Side-chain replacements in a minibinder against an Undibacterium ribonuclease HI family protein

The binder covered a patch of this Undibacterium ribonuclease HI family protein made up of a beta strand, the helix beside it and their adjoining loops. The surface offered backbone hydrogen bonds, tryptophans, glutamines and positively charged arginines.

Target sequence: MKNKSALPDADWHAAFDGSCSPNPGRCRIAGVLRHLPTGESFQWARNAGEGDSSDAEYQALIALLREMERHYQAGQSVRIQGDSQVVIQDVLGTASRPAAVLAAYREEAQAILSRFPHWQLRWVPRHRNQEADQLLRQPA

Starting binder, 63 residues: RFRVEAEEEYEEEFRKAYEEFRERYGGDEFSEDMSDEEALAFFNFLLDEYAEDIDFDFELDKD

Folding the sequences together gives this model.
């Protein structure tokens, strides 16, 4: 198995994760942003208020997108991953019935994404999102 | 363009799942050129039926 060598080329690799414990309840978000050519890496984890898992995951995505804006240079590509089917299908416009309660998140995330000419957004199962997941589980 | 891919060690299970999907839903041959609609439908099928059994991912590539 060569999971790392099988990843498509990108200048930046990014992962997000969010959770609430209980759900709904207190939420935390985390992210990782890595520049593949240099190995430079940025990581964060923080409280994200009250909500359900979709609130946390979307806030995690938006936090990641805003961090990417701080580092993005024209012409660079970014590959973003997360383990939330709901959020990823919603932001991609592929949800069969878009939830009205997610509309503000969707609009913000899509607006930021529109500023990146080259991006990939991938859903992965939780066991392939462990770097972001482990940051969530660490104490503040 | 949407893509669904499995980890290498799950290629046989993934192919069998796709054959089951095709029989149930009447799609075309599996290929890299799967339509976006078919890829999304297959992704949802895998999530419903094989999420615990096959290691796969789903991606939109916006170039």
């Amino acid at each position: 198995m060569k999971n790392k060598s099988a990843l498509p080329d990108a200048d930046w690799h990014a992962a997000f994760d969010g959770s609430c414990s209980p759900n709904p309840g207190r939420c935390r978000i985390a992210g990782v942003l890595r520049h593949l050519p240099t190995g430079e890496s940025f990581q964060w984890a923080r409280n994200a208020g009250e909500g359900d898992s979709s609130d946390a995951e979307y806030q995690a995505l938006i936090a990641l997108l805003r961090e990417m804006e701080r580092h993005y240079q024209a012409g660079q590509s970014v590959r973003i991953q997360g383990d939330s089917q709901v959020v990823i299908q919603d932001v991609l416009g592929t949800a069969s019935r878009p939830a009205a309660v997610l509309a503000a998140y969707r609009e913000e995330a899509q607006a930021i994404l529109s500023r990146f000419p080259h991006w990939q957004l991938r859903w992965v199962p939780r066991h392939r999102n462990q770097e972001a997941d482990q940051l969530l589980r660490q104490p503040a | 363009r949407f893509r669904v891919e499995a980890e290498e060690e799950y290629e046989e299970e993934f192919r069998k799942a796709y054959e089951e999907f095709r029989e149930r839903y009447g799609g075309d041959e599996f290929s890299e050129d799967m339509s976006d609609e078919e890829a999304l439908a297959f992704f949802n099928f895998l999530l419903d039926e094989y999420a615990e059994d096959i290691d796969f991912d789903f991606e939109l590539d916006k170039d």

All structures and binding outcomes here were predictions, with no measured affinities behind them. A script made each variant from the baseline, meaning the best design up to that point.

The first variant combined Leu40His and Asp57Phe. Leu40, in the binder's second helix, had rested against target Thr94, while loop residue Asp57 had touched target Arg122 and formed a salt bridge with target Arg128. The predicted effect was strongly negative, and the binder could not be placed reliably. Losing either the nonpolar contact or the charge pair may have been responsible.

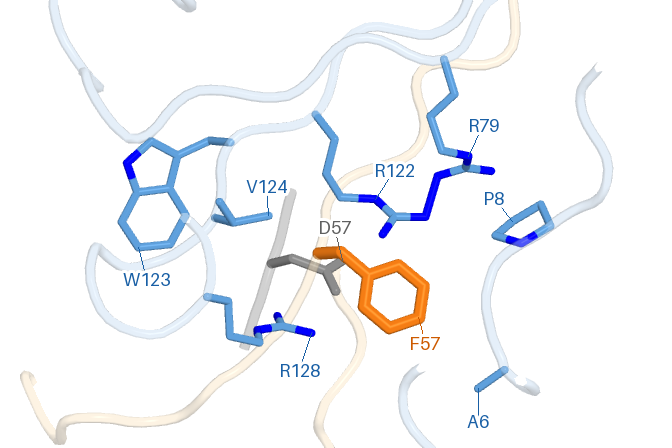
Asp57Phe overlaid on the earlier pose near target Arg122 and Arg128, with the old side chain gray, the new one orange and target residues blue. Only one of the repeated predictions is pictured each time, with dashes for its possible hydrogen bonds; some don't hold up in repeat predictions, and the text doesn't count them.

Ala51Leu enlarged a binder loop residue that had no consistent contact with the target. This variant scored far below the baseline and had no dependable bound position. The contacts did not explain why, although the loop, as it then sat, may have lacked room for leucine.

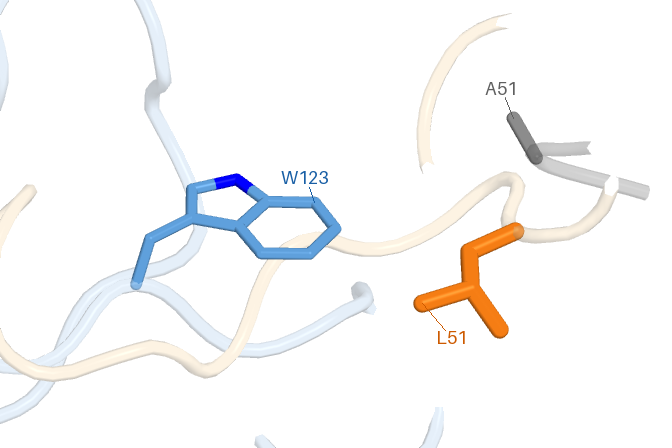
Ala51Leu overlaid on the earlier pose, beside target Trp123.

Asn44His and Lys62Arg came together. Asn44, in the second helix, had hydrogen-bonded to target Gln89; Lys62, in the second strand, had met target Trp119 through both backbone pairing and packing. The variant was predicted to bind much more weakly. Its placement was uncertain, and neither replacement could be blamed individually.

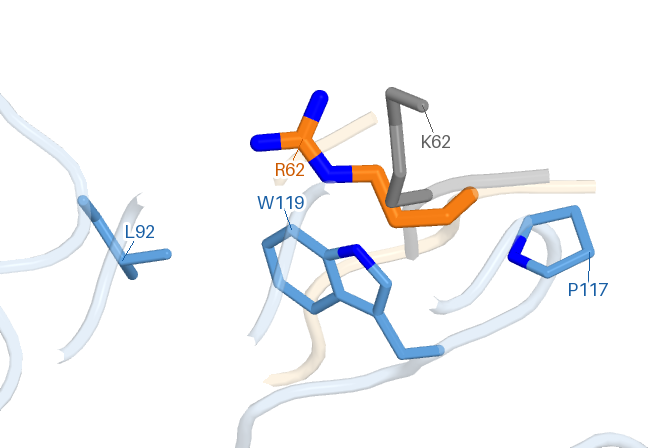
Lys62Arg overlaid on the earlier pose, near target Pro117 and Trp119.

Asp55Glu lengthened a binder loop residue that had a hydrogen bond to target His127 and a salt bridge with target Arg128. It scored far below the baseline, without a convincing docked structure. Since the charge was unchanged, the extra methylene probably put the carboxylate in a less suitable position.

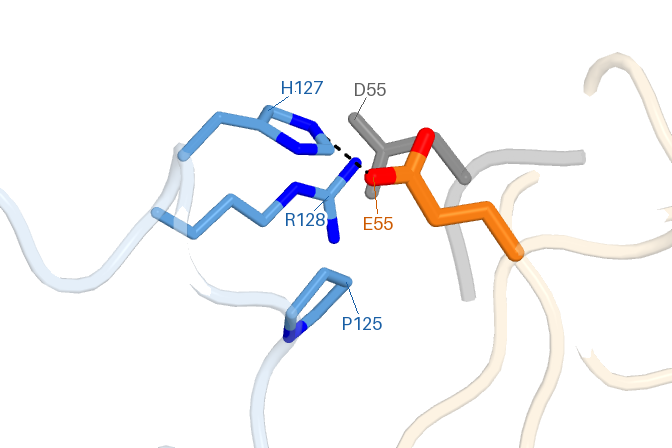
Asp55Glu with target Pro125, His127 and Arg128.

Next, Asn44Arg altered the binder's partner for target Gln89, and Phe56Tyr added a hydroxyl to a loop residue that lay against target Trp123 and made a backbone hydrogen bond with target Arg128. The predicted effect was negative. No trustworthy pose emerged; a new positive charge facing an arginine-rich target, or a more polar ring, could have been the cause.

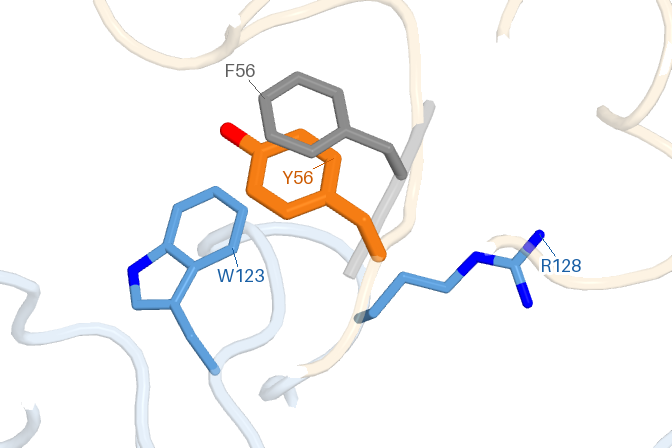
Phe56Tyr with target Trp123 and Arg128.

Asp48Asn removed a charge from the binder's second helix, at a position without a regular target partner. The variant was predicted to bind more tightly and became the baseline. Asn48 had no persistent contact either, so direct interactions did not account for the gain.

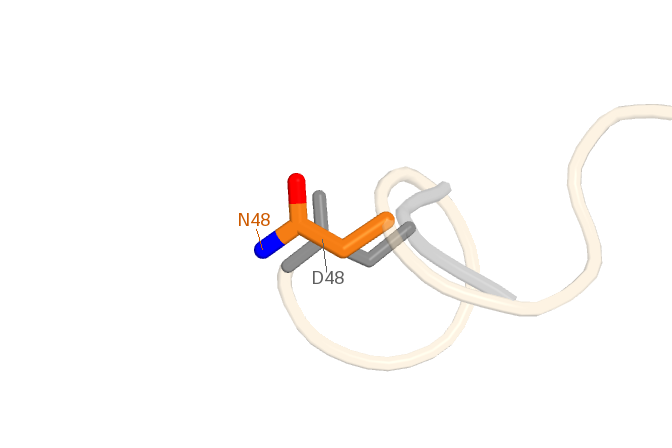
Asp48Asn, with no target residue near enough to draw.

Glu7Asp shortened a binder loop residue that had leaned on target Arg128 and formed a salt bridge with it. The result fell far below the new baseline, and the binding position became uncertain. In this arrangement, the salt bridge probably needed glutamate's reach.

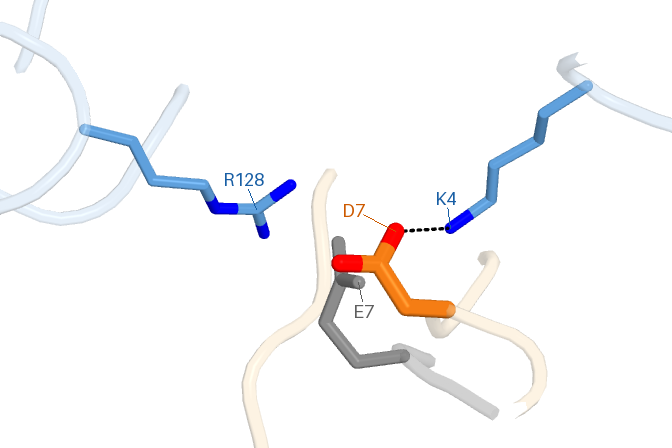
Glu7Asp with target Lys4 and Arg128.

In the binder's second strand, Glu59Asp shortened a side chain that had paired its charge with target Arg79 and lain across target Gln120 and Arg122. Much weaker binding was predicted, with no reliable pose. Aspartate retained the charge but may have been too short to cover those neighbours.

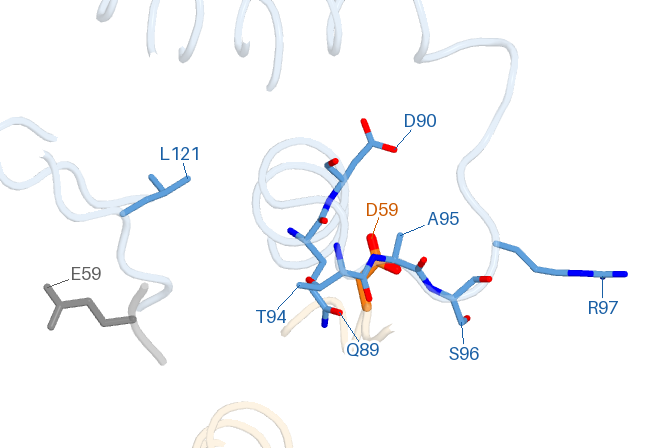
Glu59Asp overlaid on the earlier pose, with target Gln89, Thr94 and Leu121 among the residues drawn.

Leu40Ser put a small polar residue where the binder's helix rested on target Thr94. It scored below the baseline. Serine only grazed that threonine, suggesting that leucine's nonpolar bulk was useful for filling the space.

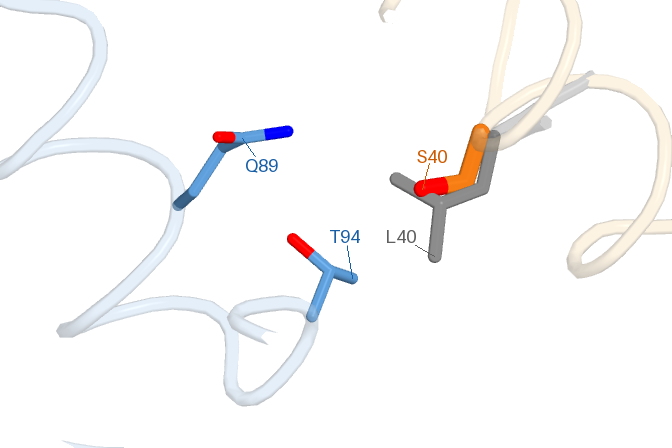
Leu40Ser with target Gln89 and Thr94.

Lys62Val changed the binder strand residue paired with target Trp119. The predicted effect was negative. Valine preserved both the backbone hydrogen bond and the packing, but binder Asp57 lost contact with target Val124 and Arg128. The cost may therefore have come from a subtle change in how the rest of the strand sat.

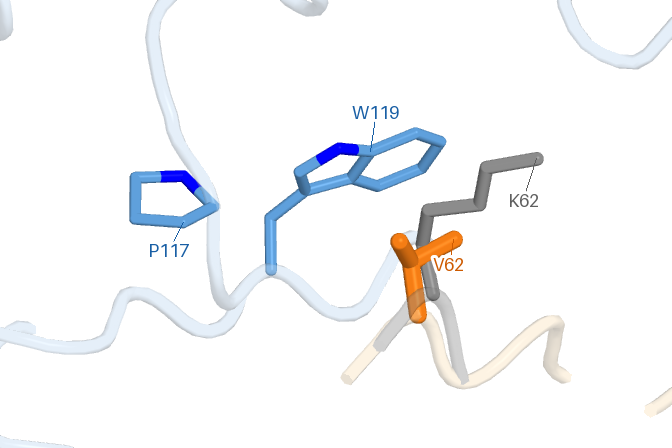
Lys62Val with target Pro117 and Trp119.

Glu5Thr, in the binder's first strand, replaced a residue that only brushed target Lys4 and Ser5. The variant was predicted to bind more weakly and could not be docked with confidence. Such faint contacts explained little, though the lost negative charge may have mattered.

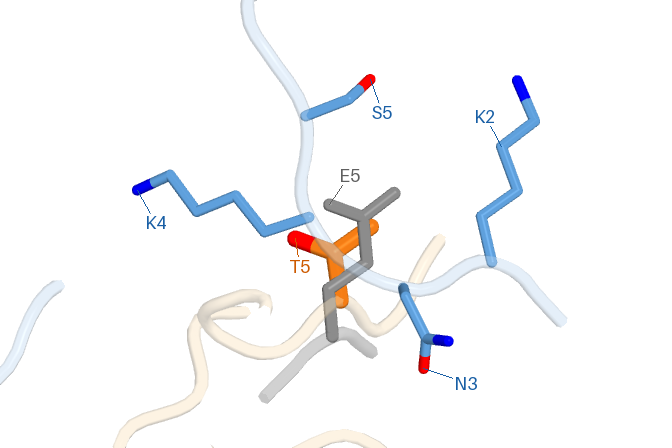
Glu5Thr near target Lys2, Lys4 and Ser5.

Ile54Glu introduced an acid at a binder loop position that had no lasting target contact. It scored above the baseline and was carried forward with Asp48Asn. Glu54 lay against target His127, hydrogen-bonded to it and made a backbone hydrogen bond with target Arg128, plausibly anchoring the loop. The pose also shifted. Binder Phe2 moved from target Thr94 to Trp119, binder Phe43 reached target Leu92, and binder Asn44 gained a hydrogen bond to target Thr94, while binder Glu7 let go of target Arg128.

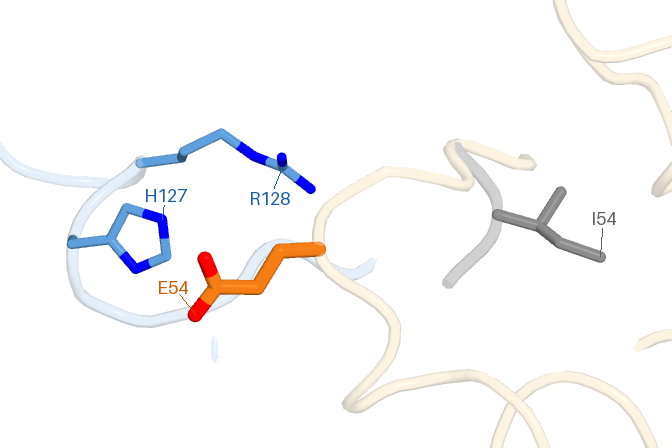
Ile54Glu with target His127 and Arg128, the old binder overlaid on the new pose.

Glu59Trp placed a large aromatic residue where glutamate had formed salt bridges with target Arg79 and Arg122 and touched target Gln120. The predicted effect was positive, and the replacement was kept. Trp59 gave up the salt bridges but still covered target Gln120 and Arg122, while binder Asp57 switched its salt bridge from target Arg128 to Arg122. Together with the aspartate result, this suggested that coverage mattered more here than charge.

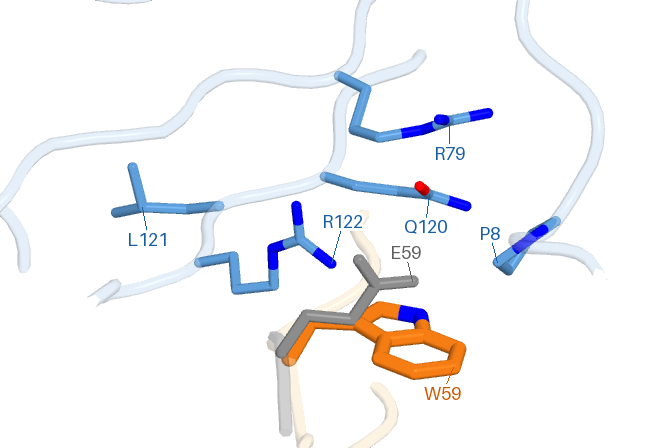
Glu59Trp with target Arg79, Gln120 and Arg122.

Asp61Glu extended a binder strand residue lying against target Gln120. Predicted binding was essentially unchanged, so Asp61 stayed. Glutamate added a hydrogen bond to that glutamine while binder Asp63 lost one to target His118, perhaps an even trade.

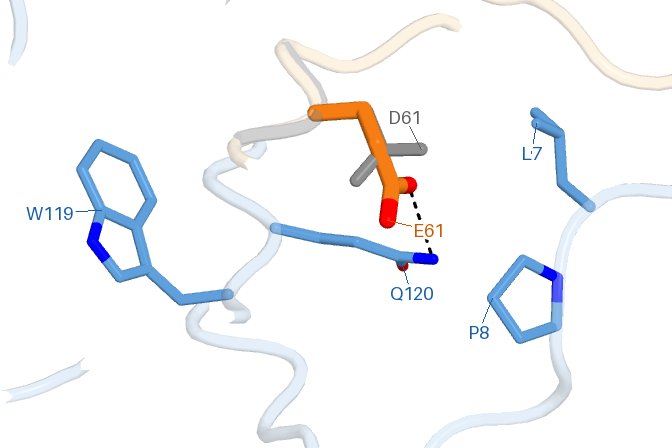
Asp61Glu with target Trp119 and Gln120.

Glu8Gln neutralized a binder loop residue with no settled partner on the target. It scored about level with the baseline and was not adopted. Glutamine only skimmed target Lys4, as might be expected of a peripheral position.

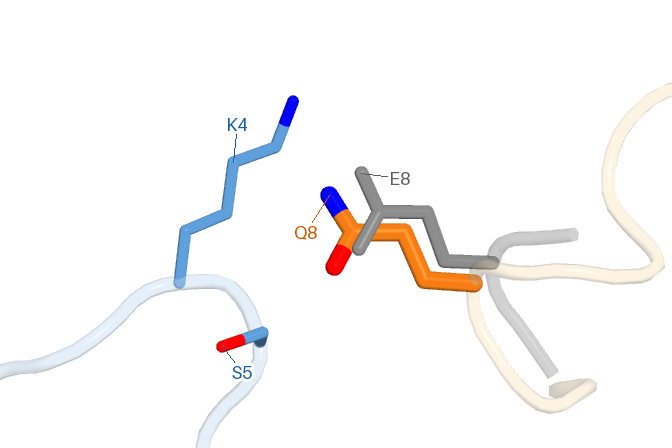
Glu8Gln with target Lys4 and Ser5.

Phe58Ile removed an aromatic ring from the binder's second strand, where contact with target Arg122 had been marginal. Weaker binding was predicted. Isoleucine made similarly faint contact with target Arg122 and Trp123, leaving the loss unexplained at the interface; the ring may have supported the binder's own core.

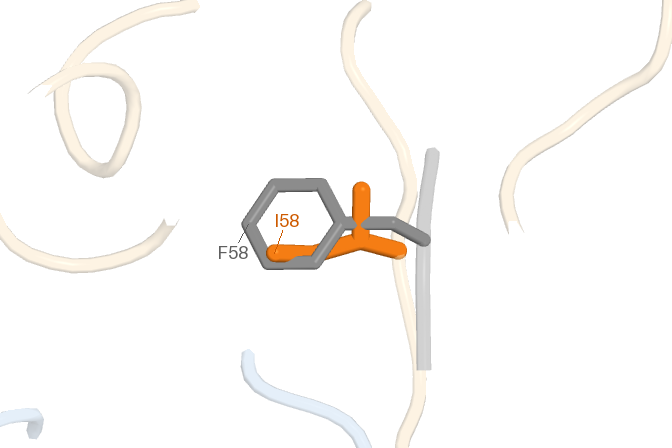
Phe58Ile, with no target residue within drawing distance.

Glu7Asp was tried again, now that binder Glu7 only glanced against target Lys4 and Ala6. This time the predicted effect was neutral, and the baseline stood. Asp7 had no stable target contact. With the salt bridge to target Arg128 already gone, side-chain length apparently no longer mattered.

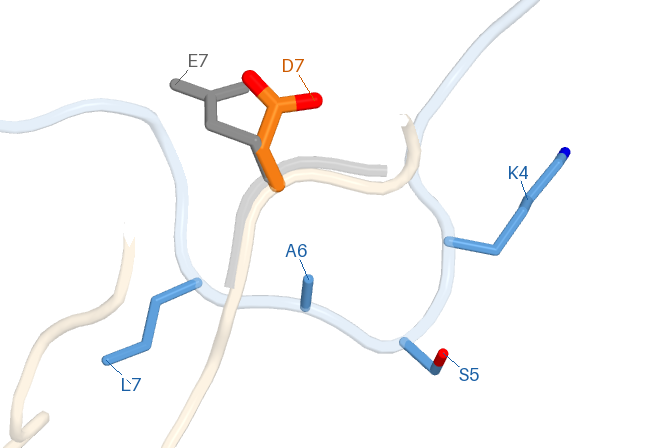
Glu7Asp near target Lys4, Ser5 and Ala6.

Asn48Leu was paired with Lys62Leu. By now binder Asn48 hydrogen-bonded to target Gln85 and Gln89, and binder Lys62 bonded to the backbone of target Pro117 as well as pairing with target Trp119. The variant scored far below the baseline. Leu48 scarcely reached target Gln89, and binder Leu47 lost its packing against both glutamines. Leu62 kept the tryptophan contacts and touched the proline without bonding to it. The lost side-chain hydrogen bonds were a likely cause, though the two replacements were not separated.

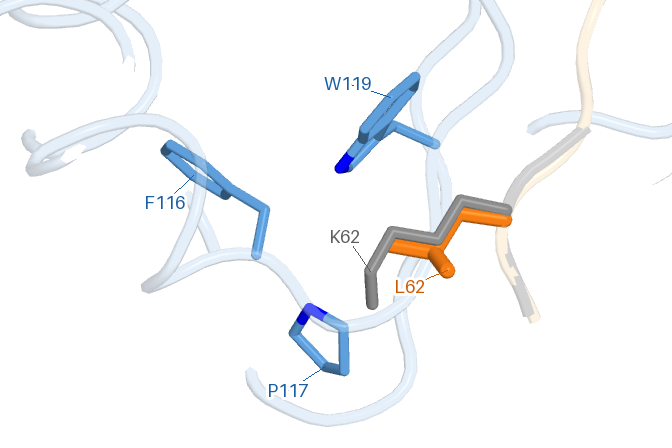
Lys62Leu with target Phe116, Pro117 and Trp119.

Phe21Tyr and Ala51Leu were made together. Phe21, in the binder's first helix, had no sustained target contact, whereas Ala51 now touched target Trp123. The variant was predicted to bind more tightly, and both replacements were kept. Tyr21 stayed out of the interface, and Leu51 spanned target Gln85 and Trp123, although packing was lost between binder Leu47 and target Gln85 and between binder Leu60 and target Trp119. Ala51Leu alone had fared badly in the starting design, so the shifted pose may have made room for it, but a contribution from Tyr21 could not be excluded.

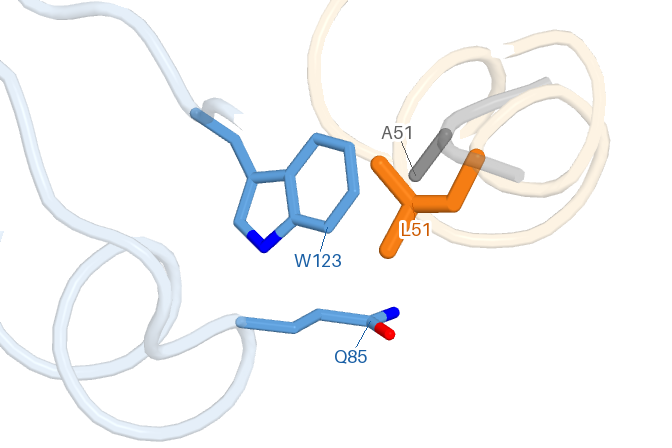
Ala51Leu with target Gln85 and Trp123.

That variant was the best overall and scored far above the starting design. It carried Phe21Tyr, Asp48Asn, Ala51Leu, Ile54Glu and Glu59Trp, and its interface was predicted with confidence.

Final binder: RFRVEAEEEYEEEFRKAYEEYRERYGGDEFSEDMSDEEALAFFNFLLNEYLEDEDFDFWLDKD

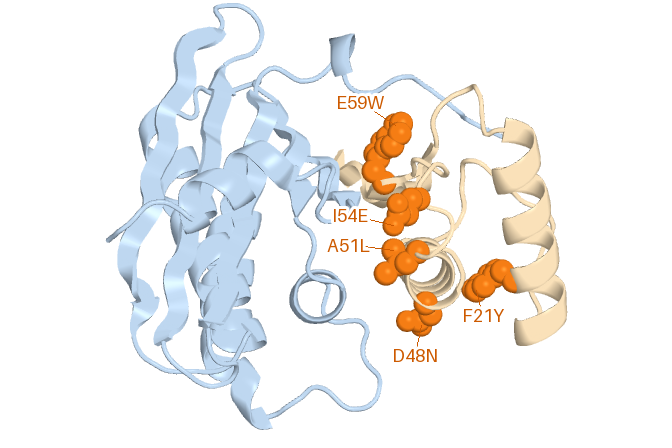
The final complex, with the target pale blue, the binder pale orange and side chains that differ from the start as orange spheres.

The predictions favored a binder that paired a strand with the target's own, through backbone hydrogen bonds from binder Leu60 and Lys62 to target Leu121 and Trp119. Along that strand they preferred a broad aromatic side chain at 59, over target Gln120 and Arg122, and lysine at 62, within reach of the backbone of target Pro117. In the preceding binder loop, acids at 54 and 57 suited target His127 and Arg122, respectively.

On the binder's second helix and just beyond it, the favored surface was mixed. Nonpolar Leu40 and Phe43 covered target Leu92, and Leu47 and Leu51 covered target Trp123, while the amides of Asn44 and Asn48 supplied hydrogen bonds to target Thr94, Gln85 and Gln89. From the first strand, binder Phe2 added a contact with target Trp119.

The predictions argued against shrinking binder positions 40, 58 or 59, putting valine at 62, or making 48 and 62 both nonpolar. Swapping aspartate and glutamate was costly wherever it was tried at a salt bridge, and about neutral elsewhere. Because the same replacement could score differently after the pose moved, each preference was best judged against the contacts of the current baseline.